# Editing a minibinder against a bacterial YdhG-like protein

The surface this binder covered on its target, a bacterial YdhG-like domain-containing protein, was a patch of aromatic and aliphatic side chains on strands and loops, bordered by polar and charged residues. The binder was a helical miniprotein of 83 residues.

Target sequence: MNPKVDRFFNEAARWKEEYIAMRTIALECNLREELKWGYPCYVYEGKNIVLIHGFKHYCGLLFFKGALLKDPKGILTRQSENVQAQRQVRFTNVREIRKLRKTLKEYIREAVEAEEAGLKVPKKKTSDYPVAPEFQKRLDRNKALQAAFNALTPGRQRGYLFYFSQAKQSKTREARVERCIPRILEGKGLDD

Starting binder: MVTREEVREVLEELKEEGVDDEYDVLDRVFERFGYDPSPFFMPLLLGFEGGEEKYEEEQGKPYESAPPAAKLILRLFLDYIEE

The two are predicted to dock like this:
């Protein structure tokens, strides 16, 4: 009994029918319903399996280890290249959810089986992150910068690489690189 | 006041306890210092740097309004899970 979960569904205005349809599907899979981080979360033996959420333009069912699912219907969305494990199934109306009821139950069952088997999603290595051309050019020309960057912890390295690459325009990427070079040379991370 | 050393110590304790689920780590480190991690859950889910921008467009700007201590905890947590 969790009145916070019931309140979430009772107070929903946008996506209310969609949320209820997703709730019904998750409960049919014998998952425990909890409120986590403000959202209905569905748990199997202490492991988060799926979570119901909504944004302005869509709602969805999050699979915490969606990367492990076979996804024969091709409905899983990877939110960004920096998300390794999680995947979303996105909806804009309740009919889409009802149409996929059987598929969603199969996906949830597969996710539970993955947890029972102890399967884990591999972590992405720093070498797999894209290096913005503007930063690569500076690394190539400046051995002190290259050494300083290589001496940073992997997390700090990845933070810089992502920060530079997320900018859409080369001029912005170049400005970000220039701003960060002194910090890198001091052995600091992006927010140190 | 929350210090970098205190946060790193908590993260090391969680590592020694074998807590390797990043969402459990997020909950525990924020709880230890009395802060609510919920505003940062969706950014984490969406991949933070790219997802943070998208989250801010749809849900407001939780980073800009967060206490300085919560921002510090978040940054050290992000470094921790990326290692």
């Amino acid at each position: 009994m969790n009145p916070k979960v019931d309140r979430f569904f009772n107070e929903a205005a946008r996506w209310k029918e969609e949320y209820i349809a997703m709730r019904t599907i998750a409960l049919e899979c014998n998952l425990r319903e909890e409120l986590k981080w403000g959202y209905p979360c569905y748990v199997y033996e202490g492991k988060n399996i799926v979570l119901i959420h909504g944004f302005k333009h869509y709602c969805g069912l999050l699979f915490f280890k969606g990367a492990l699912l076979k996804d024969p219907k091709g409905i899983l969305t990877r939110q960004s290249e920096n998300v390794q494990a999680q995947r979303q199934v996105r909806f804009t109306n309740v009919r889409e959810i009802r149409k996929l009821r059987k598929t969603l139950k199969e996906y949830i069952r597969e996710a539970v089986e993955a947890e029972e088997a102890g399967l884990k999603v591999p972590k992405k290595k720093t070498s797999d992150y894209p290096v913005a051309p503007e930063f690569q050019k500076r690394l190539d020309r400046n051995k002190a910068l290259q050494a300083a960057f290589n001496a940073l912890t992997p997390g700090r390295q990845r933070g810089y690489l992502f920060y530079f690459s997320q900018a859409k325009q080369s001029k912005t990427r170049e400005a970000r690189v220039e701003r960060c070079i002194p910090r890198i040379l001091e052995g600091k991370g992006l927010d140190d | 006041m929350v210090t970098r050393e205190e946060v790193r110590e908590v993260l090391e304790e969680l590592k020694e306890e074998g807590v390797d689920d990043e969402y459990d780590v997020l909950d525990r480190v924020f709880e230890r210092f009395g802060y609510d991690p919920s505003p940062f859950f969706m950014p984490l889910l969406l991949g933070f740097e790219g997802g943070e921008e998208k989250y801010e467009e749809e849900q407001g700007k939780p980073y800009e309004s967060a206490p300085p201590a919560a921002k510090l905890i978040l940054r050290l947590f992000l470094d921790y899970i990326e290692e």

All structures and binding outcomes here were estimated by computation, and none was measured.

At the start, binder residues Tyr23, Asp27, Ser38 and Phe41 gathered around target Trp37, while Met42, Leu45 and Leu46 continued along the binder's third helix across the hydrophobic patch. Each variant was made from the best design so far, called the working design, and compared with it.

## Glutamate in place of Arg4, tyrosine in place of Met42

Per the model, these two edits probably impaired recognition of the target. Binder Met42 had rested against target Tyr39, His53 and Phe55, while Arg4, in the first helix, only grazed target Asp191 and Asp192. The variant could not be placed reliably, and neither edit could be blamed alone.

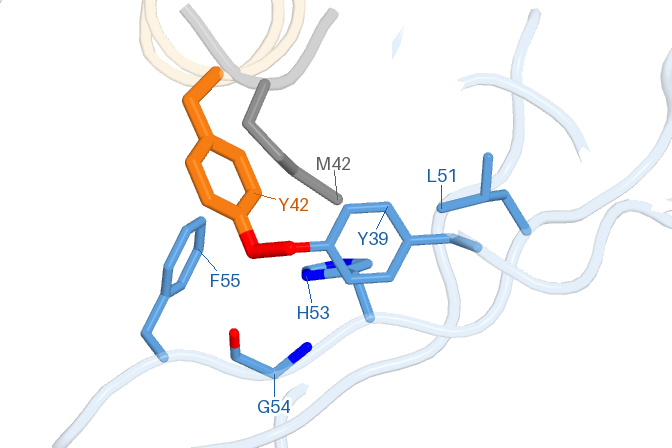
Tyrosine (orange) in place of binder Met42 (gray), with target Tyr39, Leu51, His53 and Phe55 in blue. Only one of the repeated predictions is pictured each time, with dashes for its possible hydrogen bonds; only those that persist from model to model count as bonds in the text.

## Valine in place of Met42

The short version for valine at position 42: worse predicted binding. No trustworthy bound arrangement emerged. Valine is shorter than methionine and branches next to the backbone, so it may have been unable to fit among the target's rings.

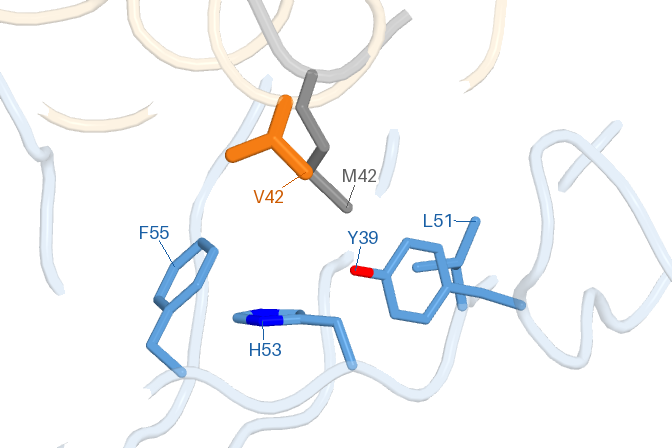
Valine in place of binder Met42, with target Tyr39, Leu51, His53 and Phe55.

## Arginine in place of Glu12, valine in place of Leu44

With Arg12 and Val44 in place, the binder was predicted to outbind the working design. Neither position, in the first and third helices respectively, held a steady target contact before or after. Elsewhere, binder Lys54 settled against target Phe55, binder Glu58 hydrogen-bonded to target Tyr39, and binder Asp79 formed a salt bridge with target Arg156. The benefit was presumably indirect and could not be assigned to either edit. Both were carried forward.

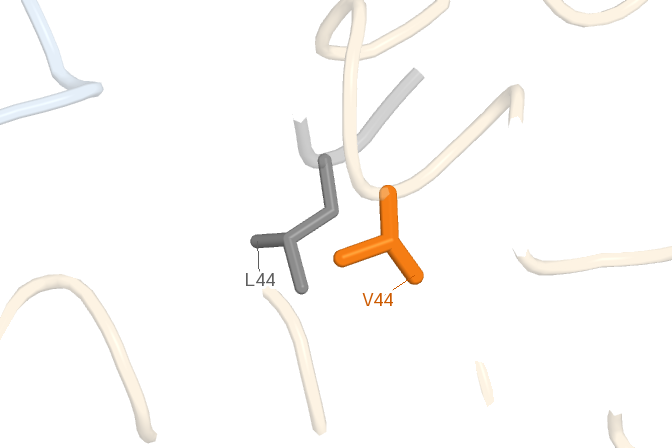
Valine in place of binder Leu44, with no target residue near enough to draw.

## Alanine in place of Phe41

For the Ala41 variant, the modelled interface bound worse. Binder Phe41 had spanned target Trp37, Tyr39 and Leu51, but alanine reached only Trp37. The binder shifted, and its Lys54 and Glu58 lost their contacts, though its Leu45 met target Phe64. A methyl group probably left too much of this hydrophobic surface uncovered.

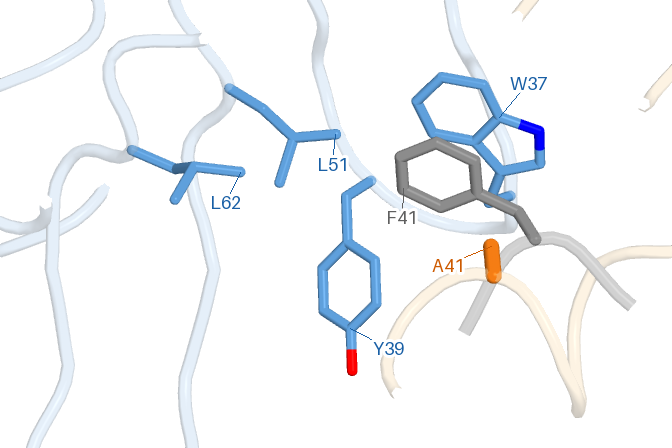
Alanine in place of binder Phe41, with target Trp37, Tyr39, Leu51 and Leu62.

## Proline in place of Asp79, alanine in place of Glu83

Pro79 and Ala83, at the binder's C-terminal end, disfavored predicted binding. Asp79 had touched target Thr153 and paired with Arg156; proline instead met target Tyr129 and Arg158 as the binder moved. Position 83 only brushed the target in either form. Losing the salt bridge or putting proline into the fifth helix could have hurt, but the edits were not separated.

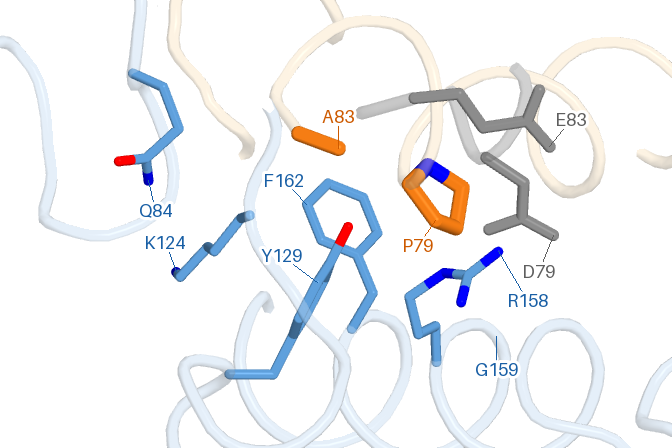
Proline and alanine in place of binder Asp79 and Glu83, with target Lys124, Tyr129 and Arg158 and the old binder laid onto the new pose.

## Glycine in place of Arg75

According to the model, glycine at position 75 probably weakened recognition. Binder Arg75 had only skimmed target Arg156, and glycine made no lasting contact, so the contacts explained little. Glycine's flexibility may have loosened the fifth helix.

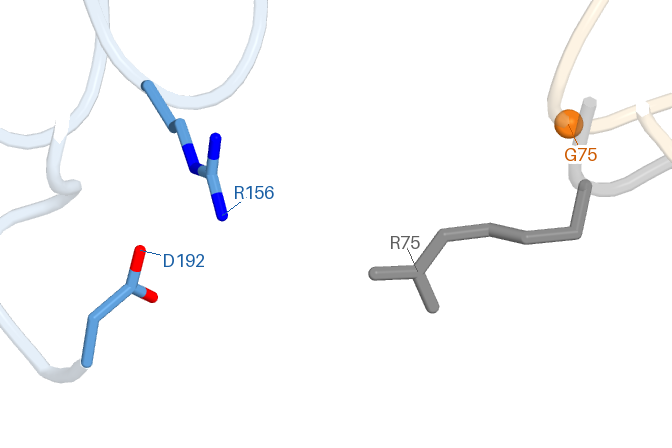
Glycine in place of binder Arg75, with target Arg156 and Asp192.

## Tyrosine in place of Phe41, methionine in place of Glu58

The short version for Tyr41 with Met58: much worse predicted binding. The model found no dependable placement. Tyrosine may have pushed a hydroxyl into the space by target Trp37, Tyr39 and Leu51, while methionine lacked the carboxylate with which binder Glu58 had bonded to target Tyr39. Either could have contributed.

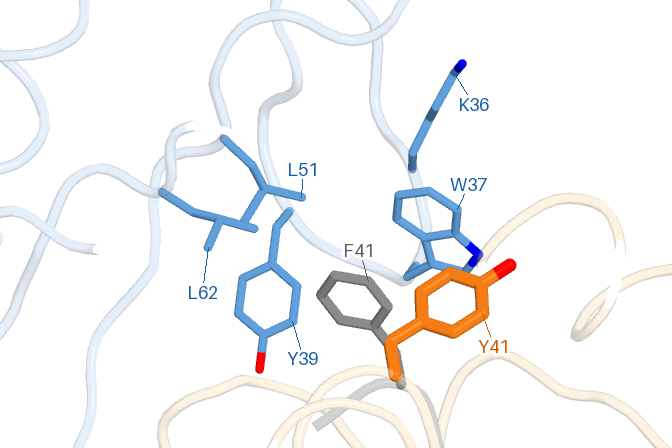
Tyrosine in place of binder Phe41, laid onto the earlier design's pose, with target Trp37, Tyr39 and Leu51.

## Aspartate in place of Ser38

With Asp38 in place, the binder was predicted to fall far short of the working design. Ser38, in the third helix, had sat against target Trp37, and the variant had no convincing bound position. A larger, charged side chain was probably hard to accommodate against the indole ring.

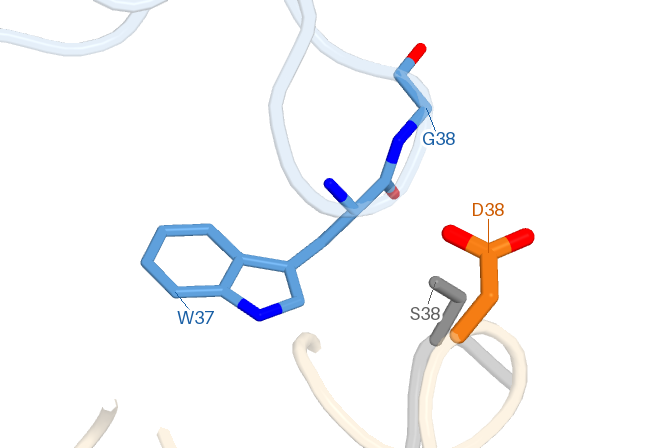
Aspartate in place of binder Ser38, laid onto the earlier design's pose, with target Trp37 and Gly38.

## Isoleucine in place of Glu58, asparagine in place of Glu82

For the variant with Ile58 and Asn82, computed binding was worse. Isoleucine, in the fourth helix, gave up the hydrogen bond to target Tyr39. Binder Glu82 had lain against target Gly155, whereas asparagine hydrogen-bonded with target Tyr129 and Arg158 and touched Phe162. The binder shifted, gaining a salt bridge from its Arg4 to target Asp191 but losing the one from its Asp79, along with its Lys54 contact. The gains apparently did not cover the losses.

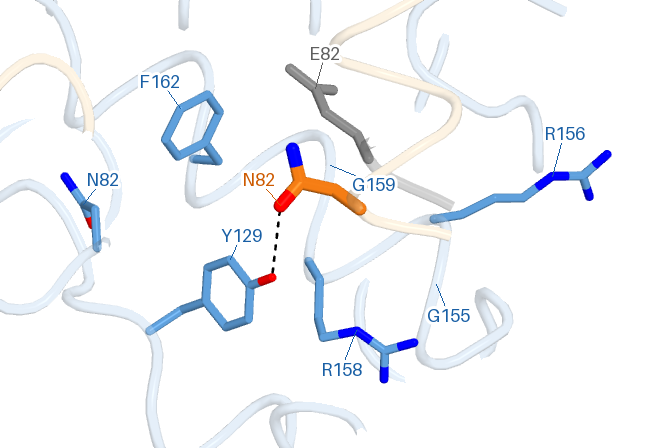
Asparagine in place of binder Glu82, with target Tyr129, Gly155, Arg158 and Phe162.

## Glutamate in place of Asp27, leucine in place of Met42

Glu27 and Leu42, both within the binding region, strongly disfavored predicted binding. Asp27, in the second helix, had hydrogen-bonded to target Trp37, which the longer glutamate hardly touched. Leucine kept methionine's contacts with target Tyr39 and Phe55 and added Leu51 and His53, but the binder moved and its Phe41 left Tyr39. Though chemically conservative, the pair seemed to disturb a precise fit.

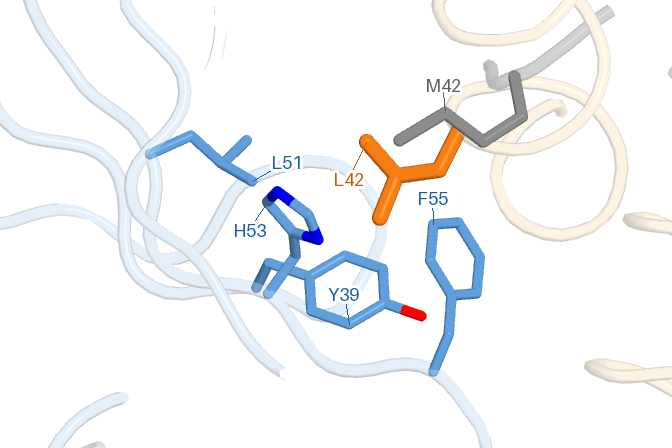
Leucine in place of binder Met42, with target Tyr39, Leu51, His53 and Phe55 and the old binder laid onto the new pose.

## Alanine in place of Leu45

Per the model, alanine at position 45 probably enhanced recognition by a wide margin. Binder Leu45 had pressed against target Leu62, while alanine only grazed Leu62, Val83 and Gln86. Next door, binder Leu46 gained a contact with target Gln88. Leucine may have crowded this spot, so that trimming it let the third helix sit more comfortably. Ala45 joined Arg12 and Val44 in the working design.

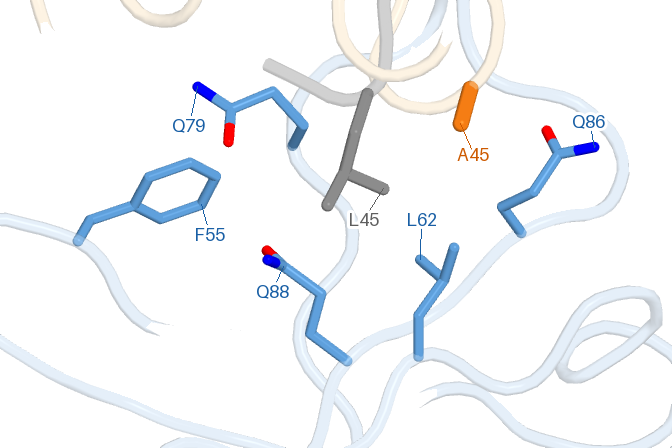
Alanine in place of binder Leu45, with target Leu62, Gln79, Gln86 and Gln88.

## Alanine in place of Leu46, leucine in place of Glu82

In short, for Ala46 with Leu82: far weaker expected binding. Binder Leu46 had nestled among target Phe55, Gln79 and Gln88, whereas alanine scarcely reached Gln79 and Val83. In this working design, binder Glu82 had bonded to the backbone of target Gly155 and formed a salt bridge with Arg158; leucine traded both for contact with target Phe162. The binder shifted, and either the lost packing or the lost polar bonds could have been responsible.

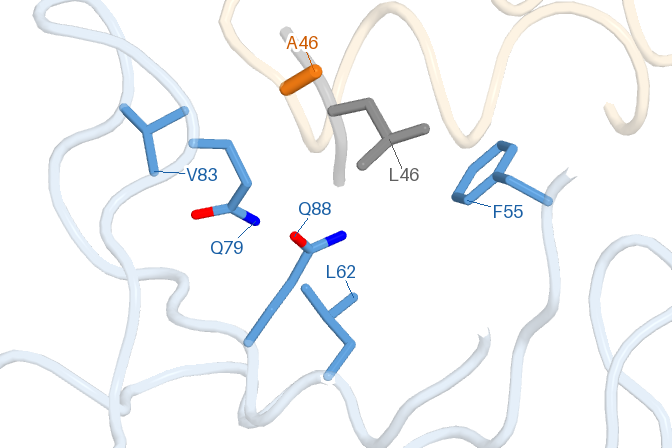
Alanine in place of binder Leu46, with target Phe55, Gln79, Val83 and Gln88.

## Valine in place of Ser38

With Val38 in place, the modelled binder appeared to underperform the working design badly. Valine still lay against target Trp37, but the binder moved. Its Lys54 gave way to its Gln59 on target Phe55, and its Glu57 and Glu58 lost hydrogen bonds to target Lys56 and Tyr39. Together with the aspartate result, this suggested that there was little room for anything larger than serine.

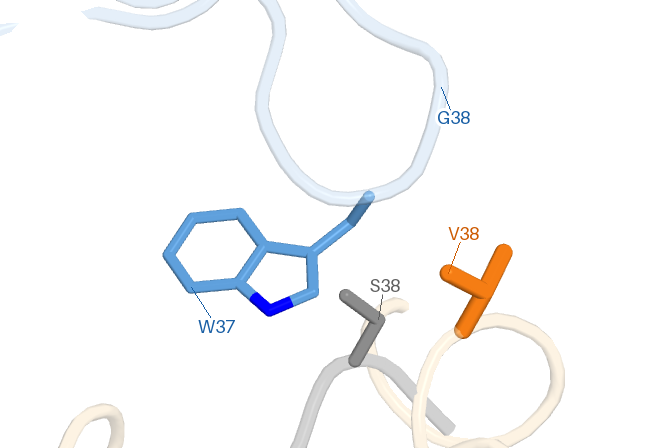
Valine in place of binder Ser38, with target Trp37 and Gly38.

## Tyrosine in place of Met42

For the variant with Tyr42 as its only edit, the interface was predicted to bind far worse. Tyrosine touched target Tyr39, His53 and Phe55 just as methionine had, and even added a hydrogen bond to His53, so the contacts did not explain the drop. A flexible, unbranched chain may suit this site best, which would also fit the valine and leucine variants.

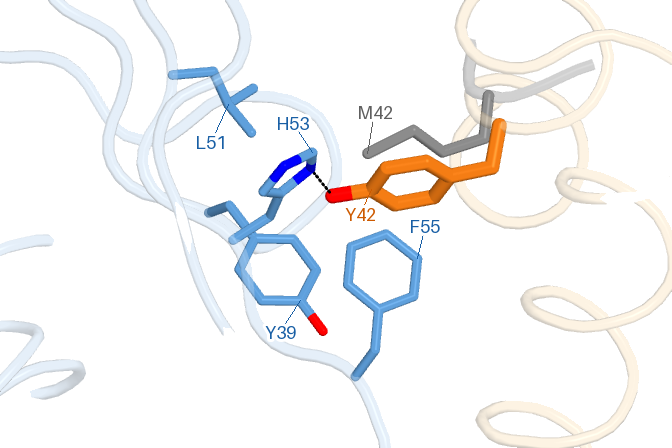
Tyrosine in place of binder Met42, with target Tyr39, Leu51, His53 and Phe55.

## Leucine in place of Glu49

Leucine at position 49, at the edge of the binding region, disfavored computed binding. Glu49, in the fourth helix, had lightly touched target Ser80, Asn82 and Asp191, and leucine found no steady partner. The binder shifted, bringing its Gln59 onto target Phe55 but losing its Lys54 contact and its Glu57 and Glu58 hydrogen bonds. A hydrocarbon side chain probably suited this polar rim poorly.

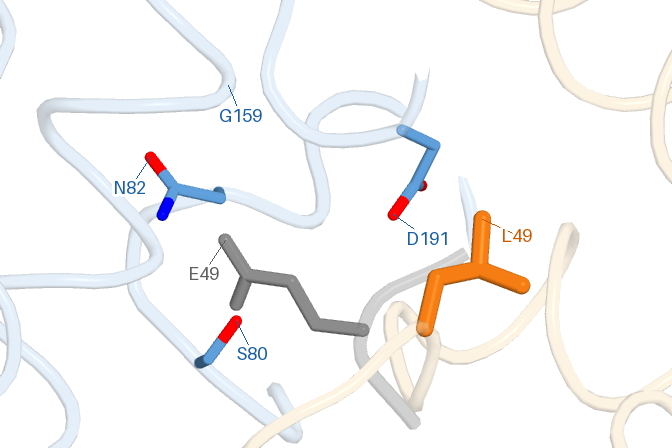
Leucine in place of binder Glu49, with target Ser80, Asn82 and Asp191.

## Aspartate in place of Glu49

Per the model, aspartate at position 49 probably impaired recognition. It replaced glutamate's glancing contacts with a hydrogen bond to target Asn82, but binder Glu57 and Glu58 lost their bonds to target Lys56 and Tyr39. Keeping the charge was not enough, so glutamate's length may have mattered too.

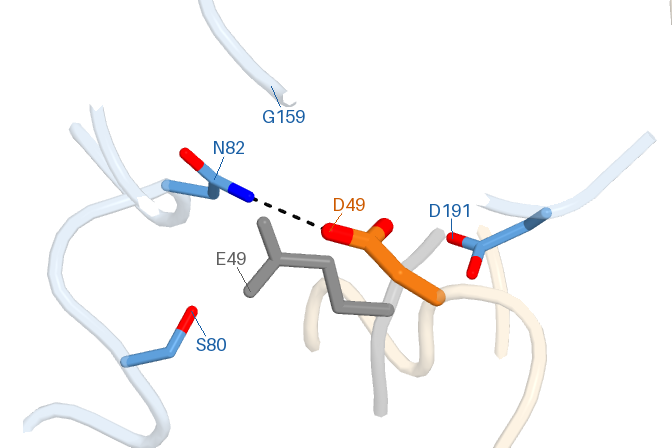
Aspartate in place of binder Glu49, with target Ser80, Asn82 and Asp191.

## The final design and what the target favored

The best design overall carried arginine in place of Glu12, valine in place of Leu44 and alanine in place of Leu45. Its interface was modelled with confidence, and it was predicted to bind far better than the starting binder.

Final binder: MVTREEVREVLRELKEEGVDDEYDVLDRVFERFGYDPSPFFMPVALGFEGGEEKYEEEQGKPYESAPPAAKLILRLFLDYIEE

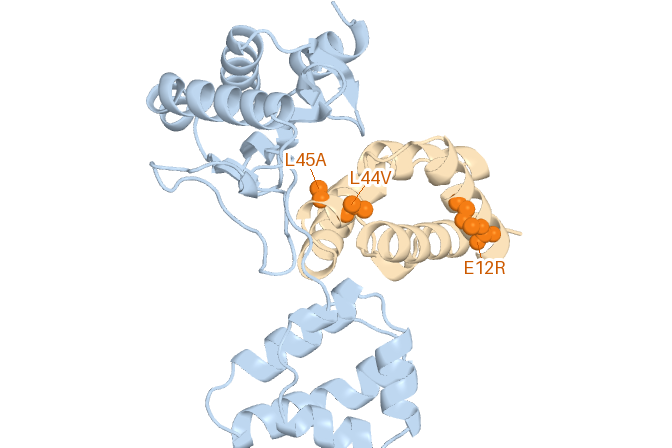
The final complex, with the target in pale blue, the binder in pale orange and the side chains that differ from the start as orange spheres.

The predictions favored an interface built on the binder's third helix, with each side chain sized to its place. That meant a small serine at 38 against target Trp37, a phenyl ring at 41 against Trp37, Leu51 and Phe64, and a flexible methionine at 42 among Tyr39, His53 and Phe55. Binder position 45 did much better as alanine, while 46 kept its leucine against target Phe55, Gln79 and Gln88.

Around that core, the favored design had hydrogen bonds from binder Tyr23, Asp27, Glu57 and Glu58 to target Gln86, Trp37, the Lys56 backbone and Tyr39, respectively, plus a salt bridge from binder Glu82 to target Arg158. These binder residues, like Leu46, were never edited alone, so their individual worth remained uncertain.

In the binder, the predictions argued against enlarging Ser38, shrinking Phe41, putting a branched or aromatic side chain at 42, shortening Glu49 or making it hydrophobic, and placing glycine at 75. They also gave no reliable reward for a new local contact, particularly when established contacts were lost elsewhere.